Researcher: A proline sits in an exposed loop at this site, just after a histidine and a glutamate. What protein is it part of, and what is the binder?

Modeller: The target is a DUF1573 domain-containing protein from Chryseobacterium sp., possibly just one domain of it, and the binder is a nanobody. All the structures and binding outcomes here are computed, not measured.

Researcher: The target sequence is: MEAPAAATQEEMVKEAQSNPLTTLALSESNFEFGKVKKGEHVQHVYEVTNTGKNPLIISQVKPGCGCTVPDYTHEPILPGQKGSITLKFDSSNFDGLVNKQAEVYANVEKAPIVITFSADVQPK

The starting nanobody is: QVQLVETGGGLVQPGGSLRLSCAASGFTFSKNNMGWARQVPGKGLEWVSYILSTGIAAYQDSVKGRFTISRDNAKSTVYLQMNSLKPEDTAVYYCATYYSSGYDDDLEESWGQGTQVTVSS

Modelled complex:
Amino acid sequence: MEAPAAATQEEMVKEAQSNPLTTLALSESNFEFGKVKKGEHVQHVYEVTNTGKNPLIISQVKPGCGCTVPDYTHEPILPGQKGSITLKFDSSNFDGLVNKQAEVYANVEKAPIVITFSADVQPK
Amino acid sequence: QVQLVETGGGLVQPGGSLRLSCAASGFTFSKNNMGWARQVPGKGLEWVSYILSTGIAAYQDSVKGRFTISRDNAKSTVYLQMNSLKPEDTAVYYCATYYSSGYDDDLEESWGQGTQVTVSS
């Protein structure tokens, strides 16, 4: 019995770039939560602007760990308009400094785009 | 081979409504995203609305709440319902798609001939 294969990074990029390419700008690519009490759930919204001429489509946001839950604008983001990517971090199983990332798959030339956050998880 | 034919344009007073239709042929309509763009006199071409093959849609800020894009995969047709029309909406409206021919990964662009919408009191 053979389990279904997970999509590779190459396959996810190919799917994202199957739409005509555009460009995007992030308000920031890294966010620092600072001190977070262990067990807290914190989140940050990264603003995305479509700076190109074609609709921007975010096809997937893939976090580096199960500690991070992503969400994002599922509608096409028309030229000049803004969308968002939200990363929610569960600090329950961490202590001290952490750095986490998520990969953003979209119809841009340099996909995936990496966004990051850091936190300093303090004792309860 | 690919054809997009827009209909439904015309002259209407401010506050009026029009429904644009775009009949598509020559590609697998149900698997492709579709859009409406407009050419305002003296200005560049801008996307007005875009609808994914899944039915998820987006709108230019200036038309949100007034325009509705929809698709009928059985009829290979995309629509733009335009309500509360303003003189600023006067433009040639084009139906457009990007599609894969199934050869290589190249995307091909197709546009209709356009339909004139004129909003004038």

Numbering each chain sequentially, with no antibody scheme, how do they meet?

Modeller: That proline is the target's Pro76, in a site made mostly of loops. The nanobody's CDR2 covers it and nearby Pro55, while CDR3 lies against the target's Ser18, Asn19 and Pro20. Binder Asn33 hydrogen-bonds to target Asn19, and in the framework, Trp47 bonds to the backbone of target Lys53 and Asp61 to target Gln81.

Researcher: What happens with Leu52 to Val, in the binder's CDR2?

Modeller: The mutant scores below the starting design. Leucine rests against the target's Ile57 and Pro76, while the shorter valine reaches only Pro76, probably leaving a hydrophobic patch less well covered. Elsewhere, binder Asp105 gains packing with target Lys14, and binder Tyr98 loses its hydrogen bond to target Asn54.

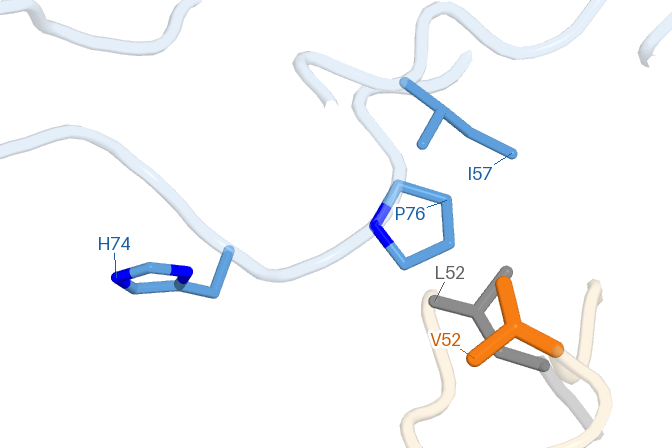
Leu52 to Val near Ile57, His74 and Pro76, with the old side chain gray, the new one orange and target residues blue. Each close-up shows one of several predicted models, with close polar atoms joined by dashes; only those that persist from model to model count as bonds in the text.

Researcher: And Leu52 to Tyr?

Modeller: That is a large predicted loss. The model cannot place this mutant with confidence, so there are no new contacts to read. The space beside the target's Ile57 and Pro76 may be too tight for a rigid ring.

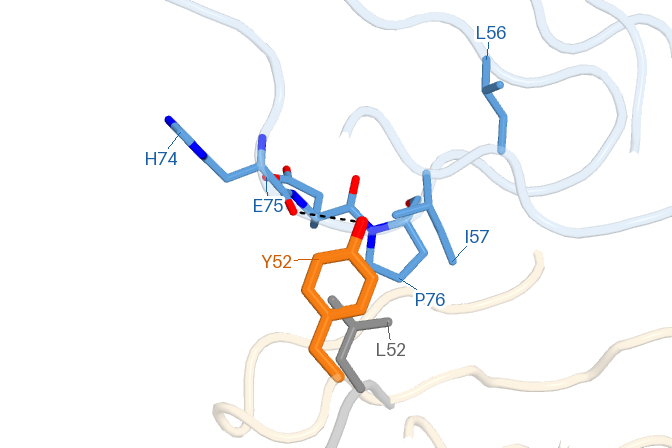
Leu52 to Tyr, with target Ile57, His74, Glu75 and Pro76.

Researcher: How about Leu52 to Ile?

Modeller: It is predicted to diminish binding. Isoleucine matches leucine in size but branches closer to the backbone, and it only grazes the target's Ile57 and Pro76. Shape seems to matter as much as hydrophobicity here, and Leu52 stays.

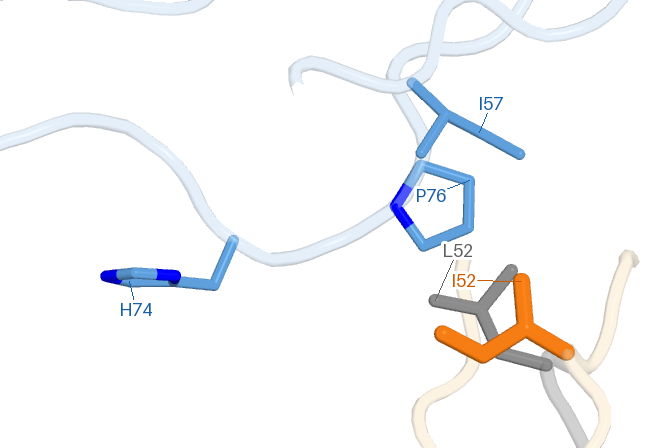
Leu52 to Ile, with target Ile57, His74 and Pro76.

Researcher: In CDR3, what does Asp105 to Met do?

Modeller: It scores about level with the starting design, so it is not kept. Aspartate forms a salt bridge with the target's Lys14, and methionine lies against that lysine instead. The bond from binder Tyr98 to target Asn54 also disappears. Exposed salt bridges compete with water, which may be why this one is replaceable.

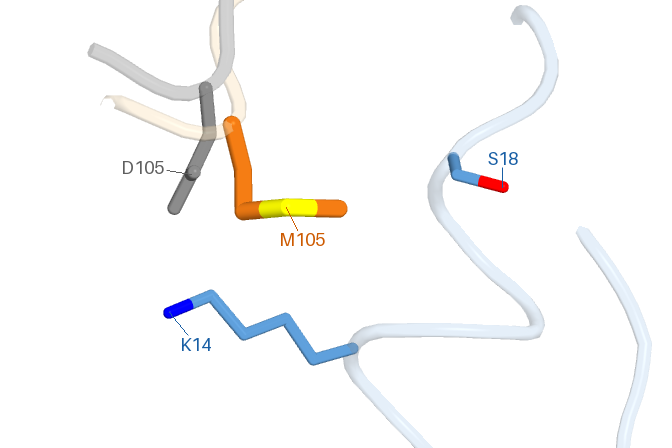
Asp105 to Met, with target Lys14 and Ser18.

Researcher: What about Tyr50 to Met, in CDR2?

Modeller: The mutant is far less likely to bind, by the model. Tyrosine lies against the target's Pro55 and Pro76, and with methionine no reliable complex emerges. Aromatic faces pair well with proline rings, and a flexible chain probably cannot supply that broad, flat surface.

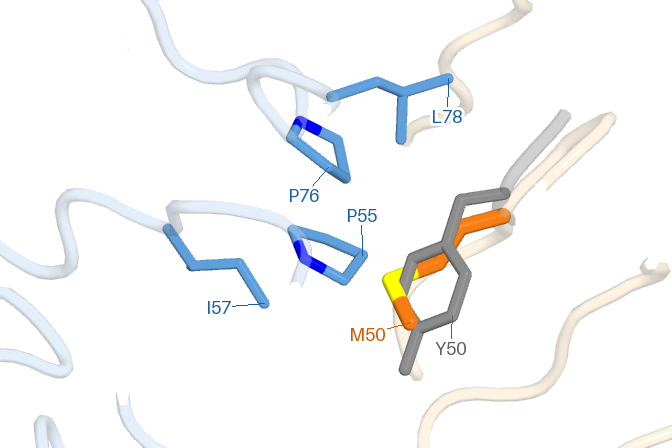
Tyr50 to Met, with target Pro55, Ile57, Pro76 and Leu78.

Researcher: And Tyr98 to Lys, in CDR3?

Modeller: That is computed to be strongly unfavorable. Tyrosine touches the target's Pro20 and hydrogen-bonds to its Asn54, whereas the lysine mutant has no dependable placement. A likely cost is putting a charge among neutral residues that cannot balance it.

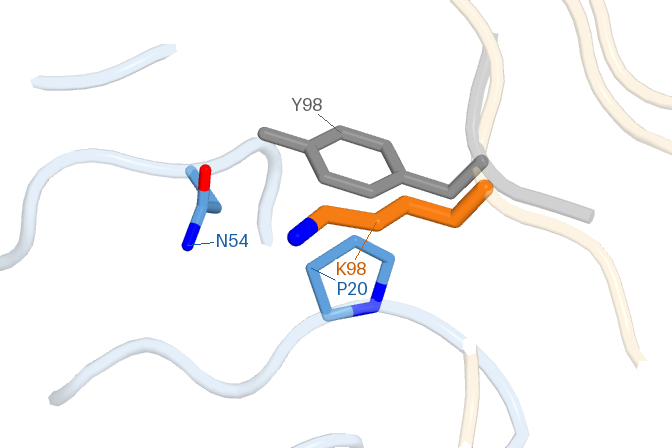
Tyr98 to Lys, with target Pro20 and Asn54.

Researcher: How does Ala58 to Lys fare, in CDR2?

Modeller: It scores far below the starting design, which is still the best design so far. Alanine's methyl group sits directly against the target's Pro76. With lysine the binding arrangement is uncertain, perhaps because a long, charged chain has nowhere to go.

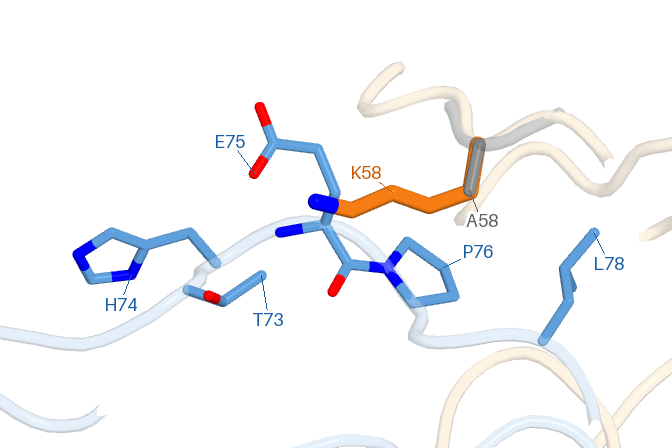
Ala58 to Lys, laid onto the earlier design's pose, with target Glu75, Pro76 and Leu78.

Researcher: Next door, what about Tyr59 to Asp?

Modeller: Predicted binding is about the same, and tyrosine stays. This position hydrogen-bonds to the target's Gln81 through its own backbone, which aspartate does too, so the side chain seems to matter little. Binder Tyr98 again lets go of target Asn54, without evident cost.

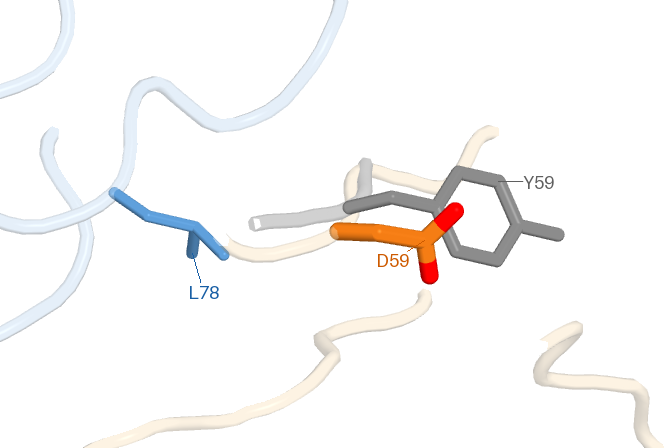
Tyr59 to Asp, with target Leu78.

Researcher: What does Glu108 to Asp do, in CDR3?

Modeller: The change is computed to be neutral and is not carried forward. Neither residue makes lasting contact with the target, and the charge is the same, so the interface has little to respond to.

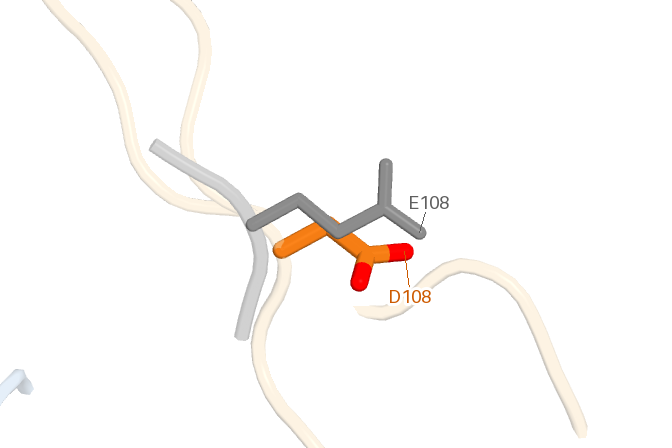
Glu108 to Asp, with no target residue close enough to be drawn.

Researcher: And Tyr98 to Phe?

Modeller: That is a predicted gain, and the mutant becomes the best design so far. The ring still meets the target's Pro20, but removing the hydroxyl removes the bond to its Asn54. Perhaps that bond does not repay the cost of taking the hydroxyl out of water, though the contacts alone don't explain the gain.

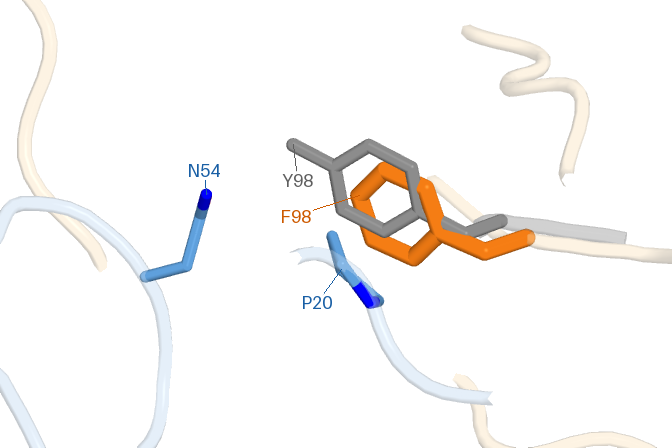
Tyr98 to Phe, with target Pro20 and Asn54.

Researcher: With Phe98 in place, what about Ala58 to Met?

Modeller: It is predicted to diminish binding sharply. Alanine here nestles against the target's Pro76 and Leu78, and the methionine mutant finds no convincing fit. Methionine is uncharged yet fares badly like lysine, which points to size as the problem.

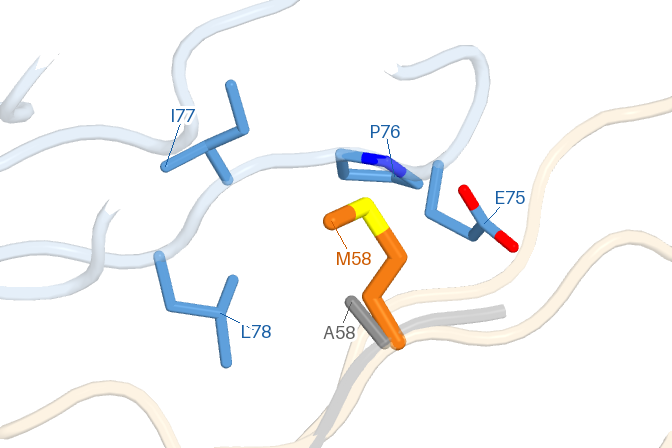
Ala58 to Met, laid onto the earlier design's pose, with target Pro76, Ile77 and Leu78.

Researcher: What happens with Phe98 to Ile?

Modeller: The mutant scores far below the best design so far. Isoleucine still touches the target's Pro20, but binder Leu107 loses its own contact with that proline. Branching near the backbone may disturb how CDR3 settles, although one lost contact hardly explains so large a drop.

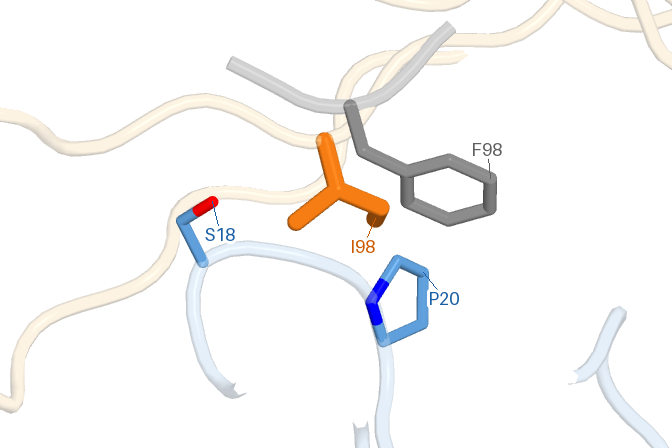
Phe98 to Ile, with target Ser18 and Pro20.

Researcher: Further along CDR3, how about Glu109 to Tyr?

Modeller: It is predicted to boost binding, and it joins Phe98 in the best design so far. Glutamate has no stable contact with the target, whereas tyrosine reaches its Pro20, Asn54 and Pro55. Binder Phe98 also picks up contact with target Asn19. The new ring probably helps by bridging two target loops, with a proline in each.

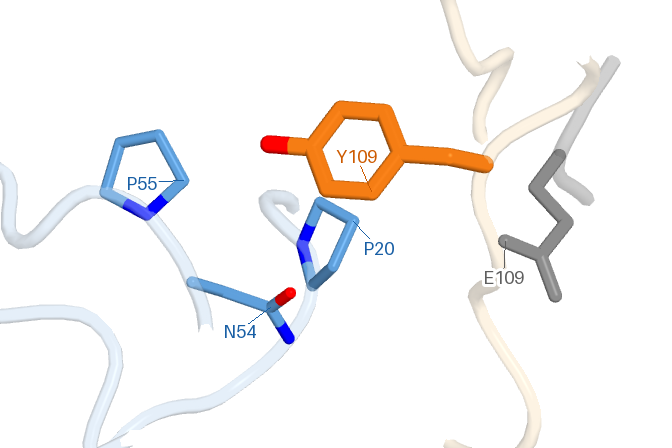
Glu109 to Tyr, with target Pro20, Asn54 and Pro55.

Researcher: On that design, what does Tyr50 to Lys do?

Modeller: A large predicted loss follows. Without the ring against the target's Pro55 and Pro76, the model again settles on no trustworthy complex. Lysine, like methionine, lacks a flat face, and it also brings a charge to a nonpolar patch.

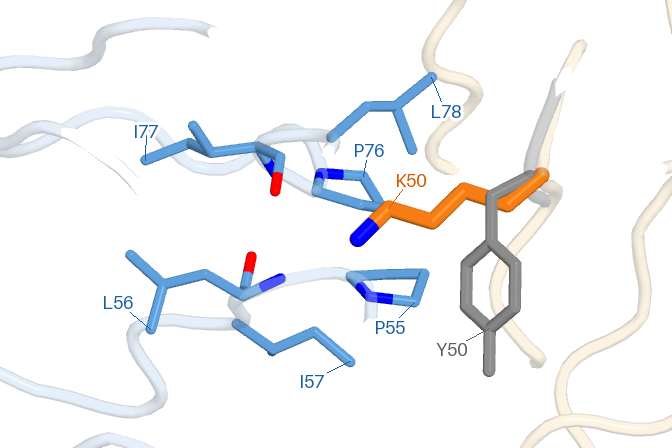
Tyr50 to Lys, laid onto the earlier design's pose, with target Pro55, Ile57, Pro76 and Leu78.

Researcher: And Ile56 to Asn, in CDR2?

Modeller: By the model, the mutant is about as likely to bind as the best design so far, so isoleucine stays. Both side chains lean on the target's His74 and Glu75. Those neighbors are polar and probably partly exposed, which would let either kind of residue serve.

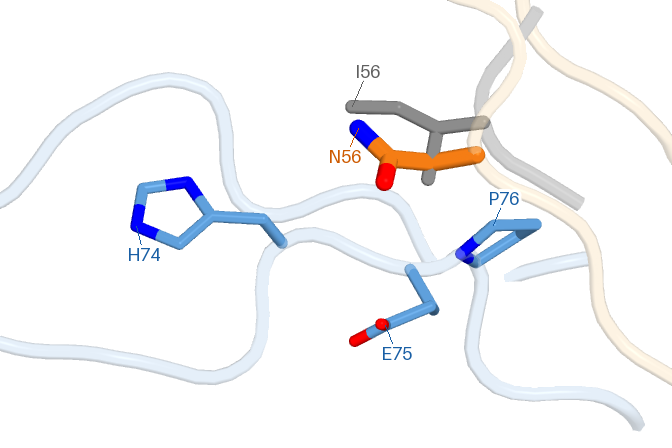
Ile56 to Asn, with target His74, Glu75 and Pro76.

Researcher: How does Ala58 to Leu fare?

Modeller: It is computed to be highly unfavorable. Leucine might suit the target's Pro76 and Leu78 chemically, but the mutant cannot be positioned reliably. As with lysine and methionine, the likely reason is that the chains approach too closely for much more than alanine's methyl group.

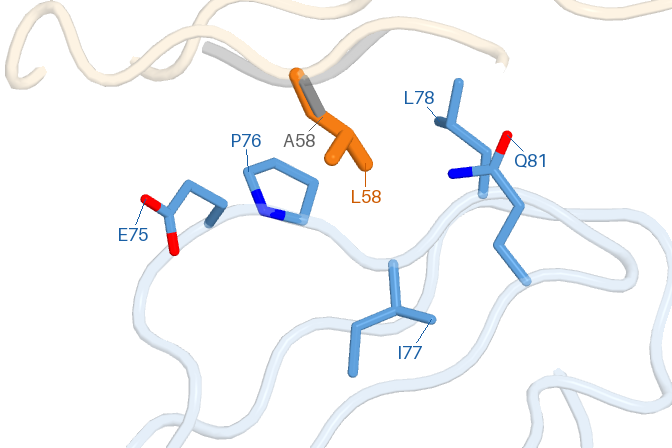
Ala58 to Leu, laid onto the earlier design's pose, with target Pro76, Leu78 and Gln81.

Researcher: What about Phe98 to Asn?

Modeller: The mutant scores above the best design so far and takes its place. Phenylalanine lies along the target's Ser18, Asn19 and Pro20. Asparagine gives up the proline but hydrogen-bonds to the Ser18 backbone and to Asn19, which it also sits against. Binder Tyr50 gains a bond to Asn19 too.

A short, neutral amide can both donate and accept hydrogen bonds, which probably suits this loop in a way lysine and isoleucine cannot. Binder Tyr109 already covers Pro20, possibly making the ring at 98 dispensable, but asparagine is not tested without it.

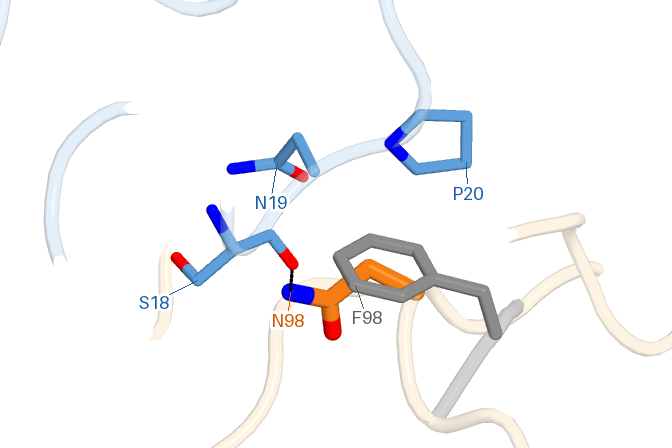
Phe98 to Asn, with target Ser18, Asn19 and Pro20.

Researcher: And Leu107 to Phe, in CDR3?

Modeller: There is no clear predicted gain or loss, so leucine stays. Both residues cover the target's Ser18, Asn19 and Pro20, suggesting that the ring adds little useful surface. Binder Trp47 gains a hydrogen bond to target Asn54, with no apparent benefit.

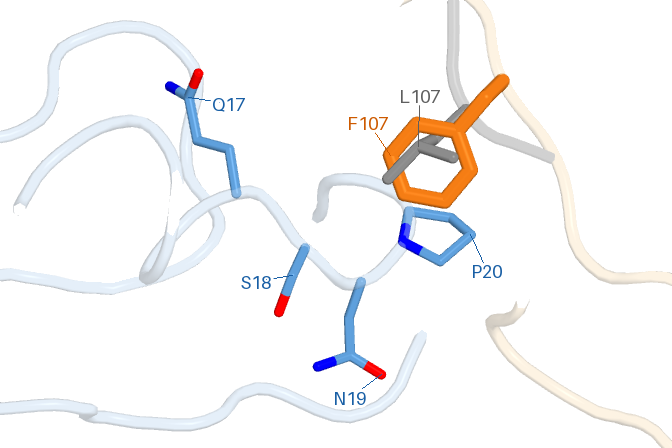
Leu107 to Phe, with target Gln17, Ser18, Asn19 and Pro20.

Researcher: Which design is best overall?

Modeller: The one carrying Tyr98 to Asn, reached by way of phenylalanine, and Glu109 to Tyr. It scores far above the starting design, and its interface is predicted with confidence.

Its sequence is: QVQLVETGGGLVQPGGSLRLSCAASGFTFSKNNMGWARQVPGKGLEWVSYILSTGIAAYQDSVKGRFTISRDNAKSTVYLQMNSLKPEDTAVYYCATNYSSGYDDDLEYSWGQGTQVTVSS

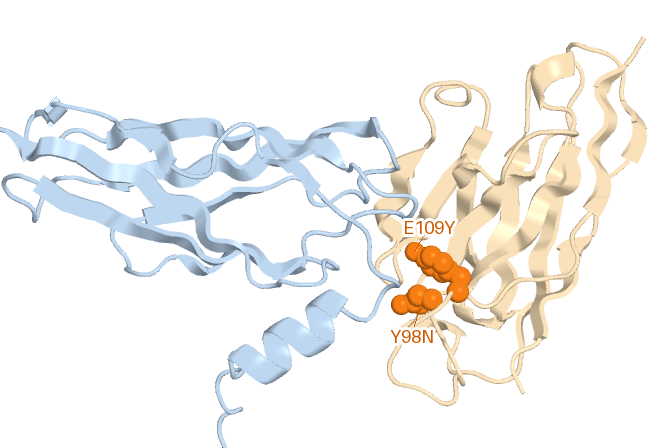
The whole final complex, with the target pale blue, the binder pale orange and the side chains that differ from the start as orange spheres.

Researcher: So what does this target want from a binder?

Modeller: The predictions favor close-fitting cover for its prolines. On the binder, that means an aromatic ring at 50 against target Pro55 and Pro76, leucine at 52, a small alanine at 58, and tyrosine at 109 against target Pro20 and Asn54. They also favor neutral hydrogen-bonding partners for target Asn19, supplied by Asn33, Tyr50 and Asn98, with leucine or phenylalanine alongside at 107.

Binder positions 56, 59, 105 and 108 each tolerate the one change tried, while Asn33, Trp47 and Asp61 keep their contacts but are untested. The model argues against bulk at 58, a flexible chain at 50, valine, isoleucine or tyrosine at 52, and lysine or isoleucine at 98.